Student: The target is a GFA family protein from Zavarzinia: MSDAPARPVTAADPLTGSCLCGAVRYRITAAPNSVSHCHCTLCRKAAGAGFVTWATVPRAAFALEGRVTEYAWSPRSRRQFCARCGSQLTFRFVELAEEIDFTCATLDDPSRISPEYHTWVSKQLPWIVLGEDNIPHYAEWGVDSVPEGA

The starting nanobody, numbered sequentially along its chain, is: QVQLQESGGGLVQPGGSLRLSCAASGDFSKMKSVGWYRQAPGHQRELVAVKMGPRNPSYTESVKGRFTISRDNARKMVYLQMNSLKPEDTAVYYCNASKDFWFFDYASEYDYWGQGTQVTVSS

In silico complex, binder last:
Amino acid sequence: MSDAPARPVTAADPLTGSCLCGAVRYRITAAPNSVSHCHCTLCRKAAGAGFVTWATVPRAAFALEGRVTEYAWSPRSRRQFCARCGSQLTFRFVELAEEIDFTCATLDDPSRISPEYHTWVSKQLPWIVLGEDNIPHYAEWGVDSVPEGA
Amino acid sequence: QVQLQESGGGLVQPGGSLRLSCAASGDFSKMKSVGWYRQAPGHQRELVAVKMGPRNPSYTESVKGRFTISRDNARKMVYLQMNSLKPEDTAVYYCNASKDFWFFDYASEYDYWGQGTQVTVSS
């Protein structure tokens, strides 16, 4: 089952997801171009979780319905969460207007995506023990190591 | 903490190619992102391409498929390969490198910029 190819993400077979209470729903009509686990302190505190799995998609391929609240911890980033239940849903860099990240754990079927790397493992909680996943682990944003094919 | 110097600009005919280079000095390995911006006369500076760590590069829509950003940490270089150039690509191109400031509140030390290199695509 883990060896079977994931179904292609298209407008006819989109990814879908929701917040905890169901008041916010979203759909994604294009394959994510980056999927990663972020262990940074901000992601941990924003979600109340040991790490957050994000997928990056074109903004034009992302549609969301329902009421969200937006938080700006810095001038360059925005996080959206359900206004009713608080589920963390999106992240974007203000300067990258054509992209948006969404929380993969809020997908209806998370098995349709595969994470590609971990970031900020220097902030990984000491009591979070990860199994072998055979993907790169970066101490920070990946600048302290050179990925192959760079 | 890092200084950036662009080169490789010039005059080129439509459909031609240029490769911009950005030489960095100082603590280049600590820069969380590298990028290229451009500014045409009478326009605001706009993002062209950015590479943030292991994330796939991001491009503004008008250059997708034609431009490629790359980073060489060993040589402390950032490149922009520009193919199929069009007159609307005419601008001063600026190399940028940034700390990962959106995780911390260090706005005054976040971005480093080169002085720019002119690219002119004749019509």
């Amino acid at each position: 089952m883990s060896d079977a190819p994931a179904r292609p993400v298209t407008a006819a077979d989109p990814l879908t997801g929701s917040c905890l209470c169901g008041a916010v729903r979203y759909r994604i009509t294009a394959a994510p171009n980056s999927v990663s686990h972020c262990h940074c302190t901000l992601c941990r505190k924003a979600a109340g979780a040991g790490f957050v799995t994000w997928a990056t998609v074109p903004r034009a391929a992302f549609a969301l319905e329902g009421r969200v609240t937006e938080y700006a911890w810095s001038p360059r980033s925005r996080r959206q969460f359900c206004a009713r239940c608080g589920s963390q849903l999106t992240f974007r860099f203000v300067e990258l207007a054509e992209e948006i990240d969404f929380t993969c754990a809020t997908l209806d079927d998370p098995s349709r995506i595969s994470p590609e790397y971990h970031t900020w493992v220097s902030k990984q909680l000491p009591w979070i023990v990860l199994g072998e996943d055979n993907i790169p682990h970066y101490a920070e944003w990946g600048v302290d190591s050179v990925p192959e094919g760079a | 903490q890092v200084q950036l110097q662009e080169s490789g600009g010039g005059l080129v005919q439509p459909g031609g190619s240029l490769r911009l280079s950005c030489a960095a000095s100082g603590d280049f390995s600590k820069m969380k992102s590298v990028g290229w911006y451009r500014q045409a006369p009478g326009h605001q500076r706009e993002l062209v391409a950015v590479k943030m760590g292991p994330r796939n590069p991001s491009y503004t829509e008008s250059v997708k498929g034609r431009f490629t950003i790359s980073r060489d940490n060993a040589r402390k270089m950032v490149y922009l390969q520009m193919n199929s150039l069009k007159p609307e690509d005419t601008a001063v191109y600026y190399c940028n490198a940034s700390k990962d400031f959106w995780f911390f509140d260090y706005a005054s030390e976040y971005d480093y910029w080169g002085q720019g290199t002119q690219v002119t695509v004749s019509s």

Tutor: Every structure and binding outcome here is computed rather than measured.

Student: Does the S29Y/M52W/P54G design bind better or worse than the starting sequence?

Tutor: Far worse, by prediction. In the parent sequence, CDR2 residue M52 rests against target F93 and W141, and P54 against target Y117, Y138 and W141. The mutant cannot be placed reliably. Tryptophan may crowd this aromatic patch and glycine may loosen the loop, but neither mutation is tested alone.

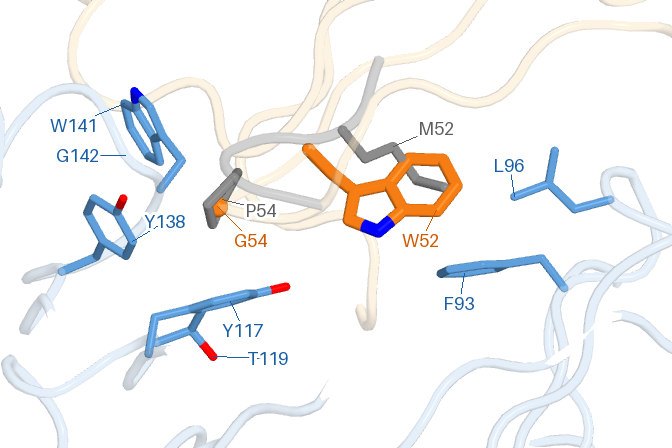
P54G and M52W near target F93, Y117, Y138 and W141, with old side chains gray, new ones orange and target residues blue. The close-ups each come from a single predicted structure, whose polar contacts are dashed; a bond that most other predictions lack is treated as absent in the text.

Student: How would you classify S98D: enhancing, neutral or detrimental?

Tutor: Neutral for predicted affinity. Serine and aspartate at this CDR3 position both only graze target R76, so the added charge gains no salt bridge. The parent sequence stays.

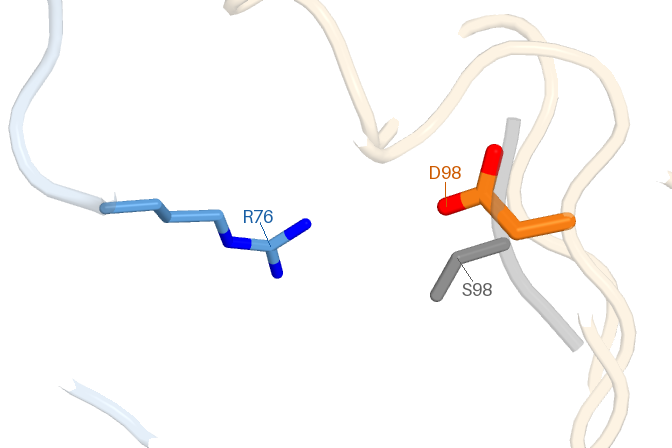
S98D beside target R76.

Student: Before I order S58Y, does it hurt binding?

Tutor: No, it is predicted to help greatly. In CDR2, serine touches target L96 and hydrogen-bonds to E99. Tyrosine lies across target L96, E98 and E99 and hydrogen-bonds to the E98 backbone. Its broad ring and polar tip seem well suited to covering this loop. This becomes the parent sequence.

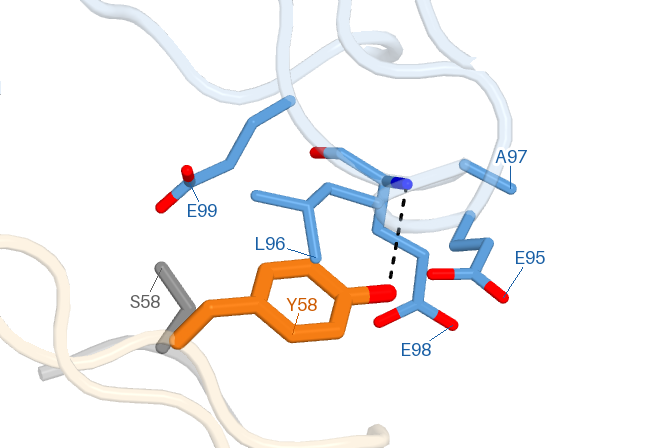
S58Y with target residues E95 through E99.

Student: What happens if we go with S29L/R55N/F104R?

Tutor: Predicted binding gets much weaker, and no reliable complex emerges. Binder S29 and F104 make little contact in the parent sequence, whereas R55 forms salt bridges with target E99 and D101, touches F93 and has a backbone hydrogen bond with Y117. Neutral asparagine cannot replace those bridges, making it the likeliest cause.

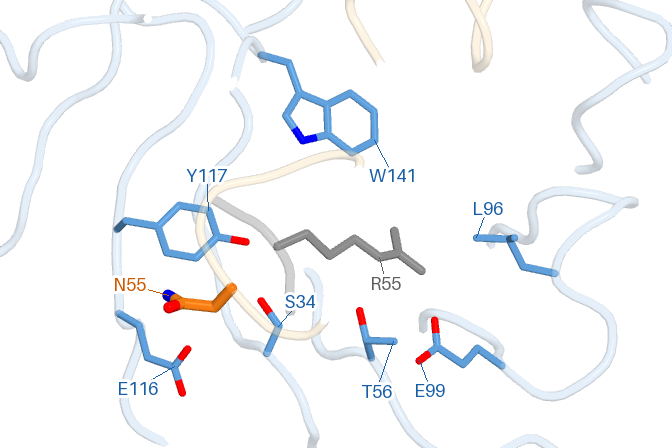
R55N laid onto the parent pose, near target T56, E99 and Y117.

Student: Hypothetically, would S29L alone leave this nanobody a weaker binder or a stronger one?

Tutor: Neither, in the model. This CDR1 position makes no lasting contact as serine or leucine, so we keep the parent sequence. The previous loss therefore probably comes from R55N, F104R or both.

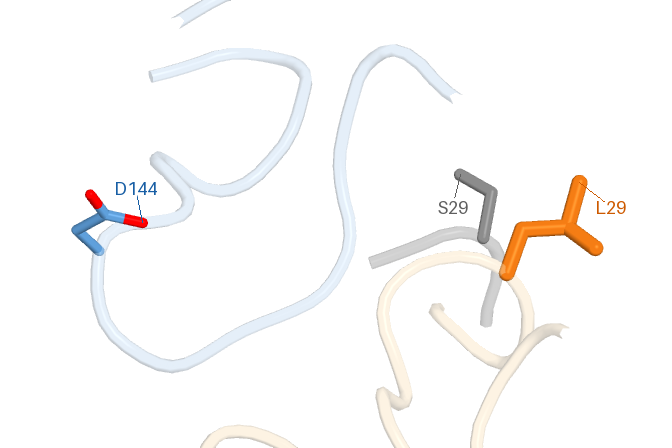
S29L with target D144.

Student: I'm considering S29Y/N56R/F104T. Does it bind better or worse than the parent sequence?

Tutor: Better; predicted binding improves. Binder Y29 reaches target V146 and E148. R56 keeps asparagine's hydrogen bond to the target N33 backbone, leans on that residue and adds a salt bridge to target E116. T104 gives up phenylalanine's faint contact with target W73 and S74. The new charge pair plausibly helps, though the credit cannot be divided. All three mutations carry forward.

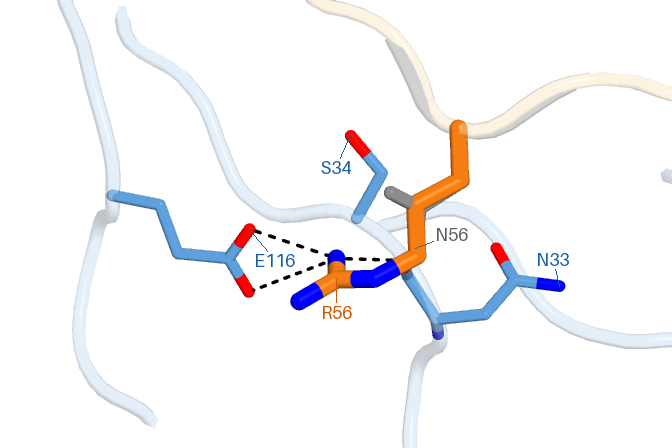
N56R with target N33, S34 and E116.

Student: Is S98D/D105E/D111R enhancing, neutral or detrimental?

Tutor: Enhancing, as computed. In CDR3, the longer E105 reaches target W73, which aspartate does not, and the T104 backbone gains a hydrogen bond to target R76. However, binder position 111 loses its salt bridge to R76, and position 98 stays out of contact, so the contacts only partly explain the gain. This is the new parent sequence.

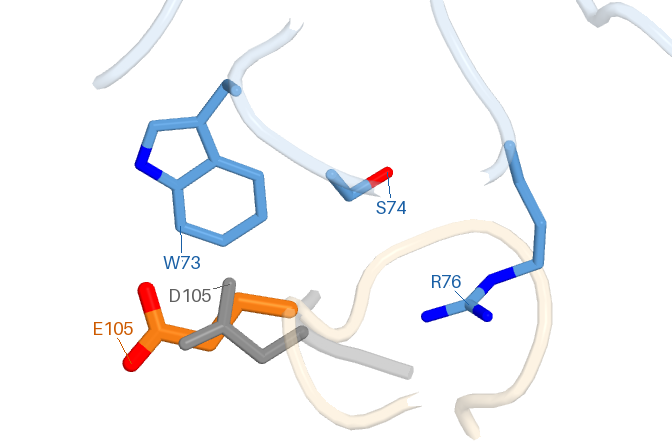
D105E with target W73, S74 and R76.

Student: Does Y58S/F101P/A107S hurt binding?

Tutor: Yes, predicted binding suffers badly. Binder S58 touches target L96 and bonds to E99, but loses tyrosine's wider coverage and its hydrogen bonds to the A97 and E98 backbone. P101 keeps a backbone bond to target R76 without phenylalanine's packing, and S107 loses a glancing contact there. Given the gain from S58Y alone, its reversal probably accounts for much of this.

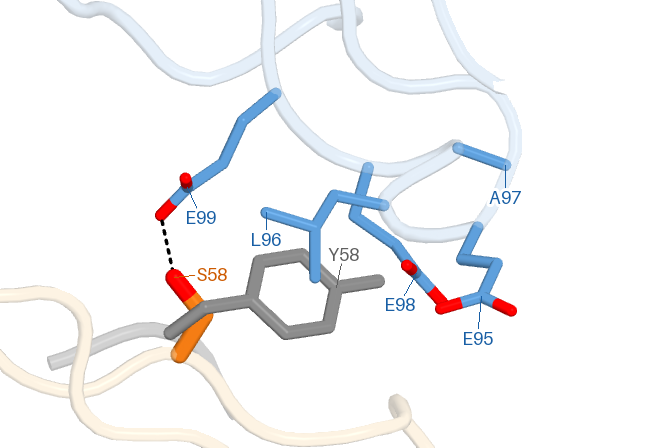
Y58S with target residues E95 through E99.

Student: What happens to binding with P54V/R55Y/F103Y?

Tutor: It is predicted to weaken sharply. Binder V54 still meets target Y117 and Y138, but Y55 trades the salt bridges with target E99 and D101 for contacts with Y117, T119 and W141, including a hydrogen bond to T119. Binder Y103 leaves W141, the pose shifts, and R56 loses its hydrogen bonds to target N33 and S34. Aromatic packing seems a poor substitute for arginine's charge, although the mutations are not separated.

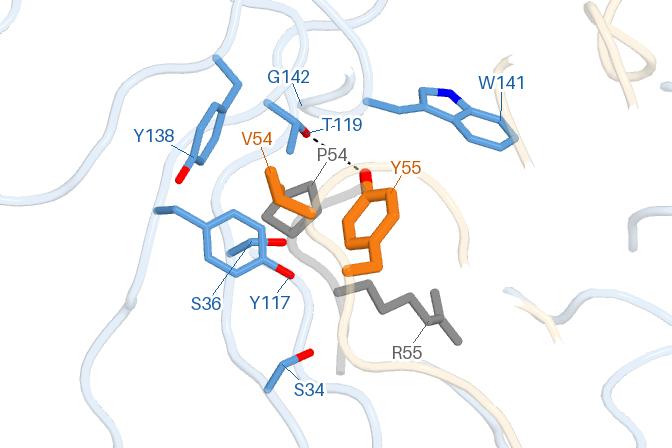
R55Y and P54V near target Y117, T119, Y138 and W141.

Student: Would Y58E make this a better or worse binder?

Tutor: Much worse, according to the prediction. Glutamate still touches target E98 and E99, but loses the L96 contact and both backbone hydrogen bonds. It also puts a negative charge close to E99, which this acidic stretch probably repels.

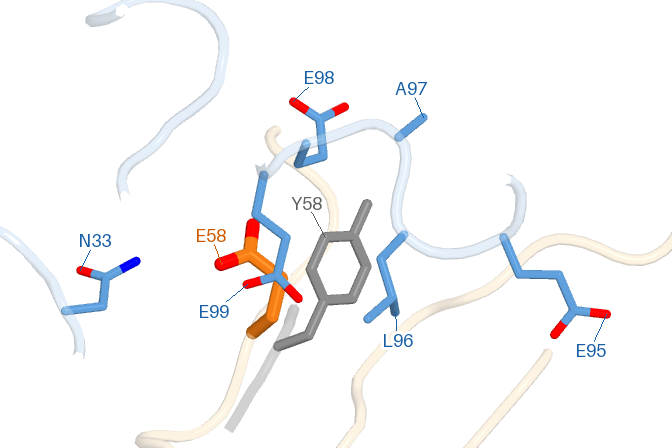
Y58E with target N33 and E95 through E99.

Student: I'm deciding whether to order Y58M. How does it compare with the parent sequence?

Tutor: Expected binding drops steeply. Methionine lies against target L96 and E99, but loses the E98 contact and the backbone hydrogen bonds. Since it adds no charge, this suggests that hydrophobic bulk alone cannot replace tyrosine's ring and hydroxyl.

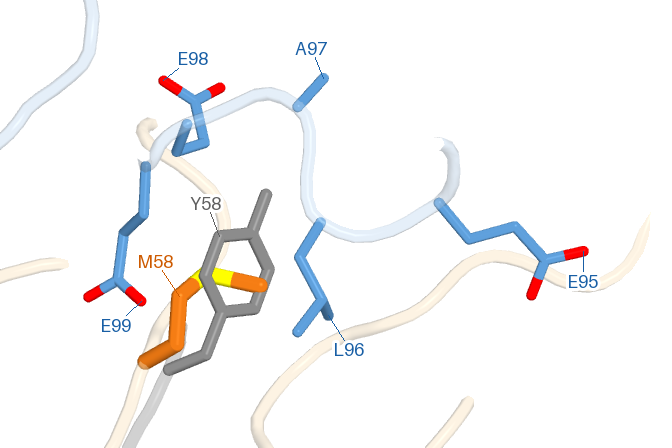
Y58M with target residues E95 through E99.

Student: How would you classify F103I/E105V/Y106L?

Tutor: Neutral for modelled affinity, so the parent sequence stays. Binder position 103 loses target W141, 105 loses target W73, and 106 loses its backbone bond to target R76. These contacts may be dispensable, or a new salt bridge from binder D98 to R76 may compensate.

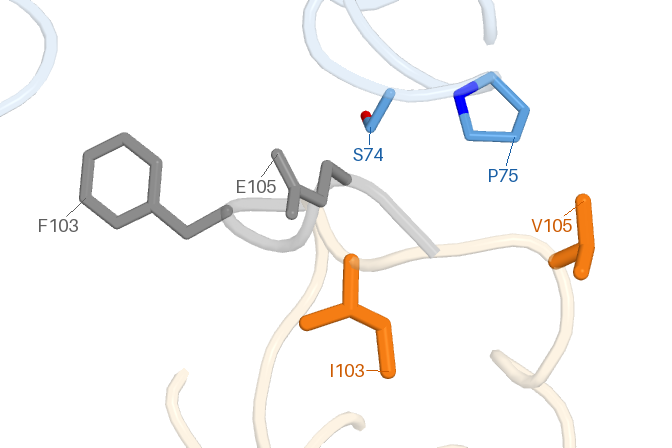
E105V and F103I near target S74 and P75, with the old binder laid onto the new pose.

Student: Before Y106W goes on the order sheet, does it hurt binding?

Tutor: No, it is predicted to be essentially neutral, and is not carried forward. Both residues hydrogen-bond to target R76 through their own backbone, which presumably explains why swapping the ring matters little.

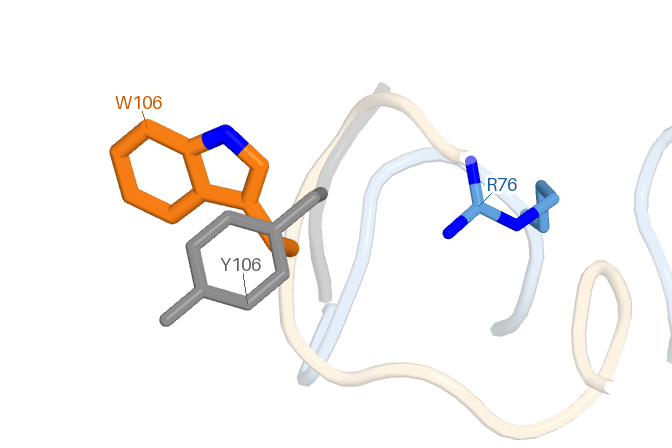
Y106W beside target R76.

Student: What if we go with G53W/Y58H/F103Y?

Tutor: Computed binding gets weaker. Where glycine only brushes target W141, binder W53 meets target Y138 and D144 and forms a backbone bond with G142. Binder Y103 moves from target W141 to W73. H58 still covers target L96, E98 and E99 and bonds to E98, but lacks tyrosine's bonds to the backbone. The loss is milder than with other Y58 replacements, perhaps because a ring remains or because W53 compensates.

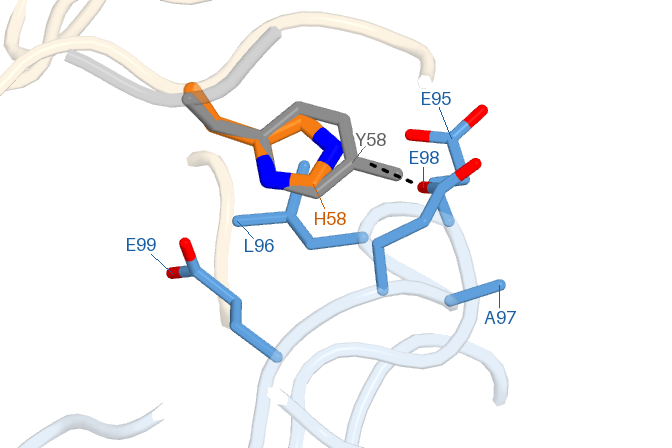
Y58H with target residues E95 through E99.

Student: Hypothetically, would R55Y/F103L/R111T bind better or worse?

Tutor: Far worse in the prediction, with no trustworthy pose to inspect. In the parent sequence, R111 has no stable contact, and F103, which meets target W141, is replaced without net cost in an earlier design. Suspicion thus falls on removing the R55 salt bridges to target E99 and D101.

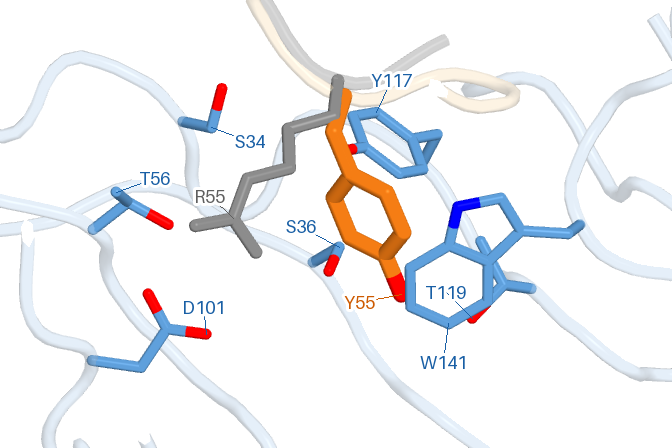
R55Y laid onto the parent pose, near target D101, Y117, T119 and W141.

Student: Which design is best overall?

Tutor: The one carrying S29Y/N56R/S58Y/S98D/F104T/D105E/D111R, which has a confidently modelled interface and far better predicted binding than the start: QVQLQESGGGLVQPGGSLRLSCAASGDFYKMKSVGWYRQAPGHQRELVAVKMGPRRPYYTESVKGRFTISRDNARKMVYLQMNSLKPEDTAVYYCNADKDFWFTEYASEYRYWGQGTQVTVSS

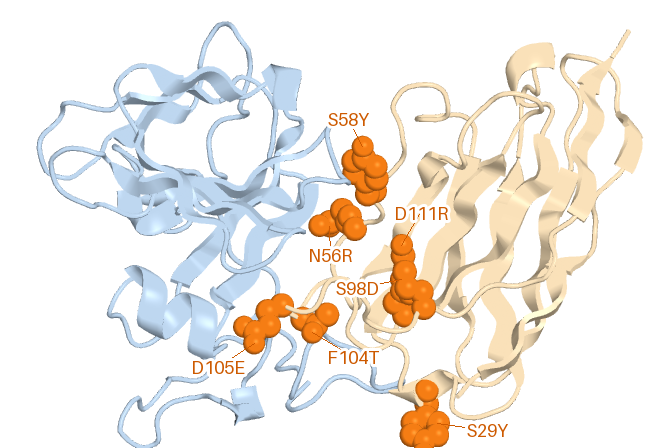
The final complex, with the target pale blue, the binder pale orange and side chains that differ from the start as orange spheres.

Student: What does this target want from a binder?

Tutor: The predictions favor a CDR2 that combines aromatic packing with positive charge. The clearest preference is tyrosine at binder position 58, covering target L96, E98 and E99 while hydrogen-bonding to the loop's backbone. They also favor arginine at 55, facing target E99 and D101, and at 56, facing target E116, with binder M52 and P54 left against the aromatic patch around target F93, Y117, Y138 and W141. The evidence for those positions comes only from combined mutations.

CDR3 holds target R76 largely through backbone bonds, and its side chains at 103, 105 and 106 appear more forgiving. Binder K32, paired with target E140, and W102, against target F93, E95 and L96, also sit in the interface but are untested.

For predicted affinity, avoid small, acidic or merely hydrophobic residues at binder position 58, avoid removing the charge at 55, and be wary of combining extra bulk at 52 with glycine at 54.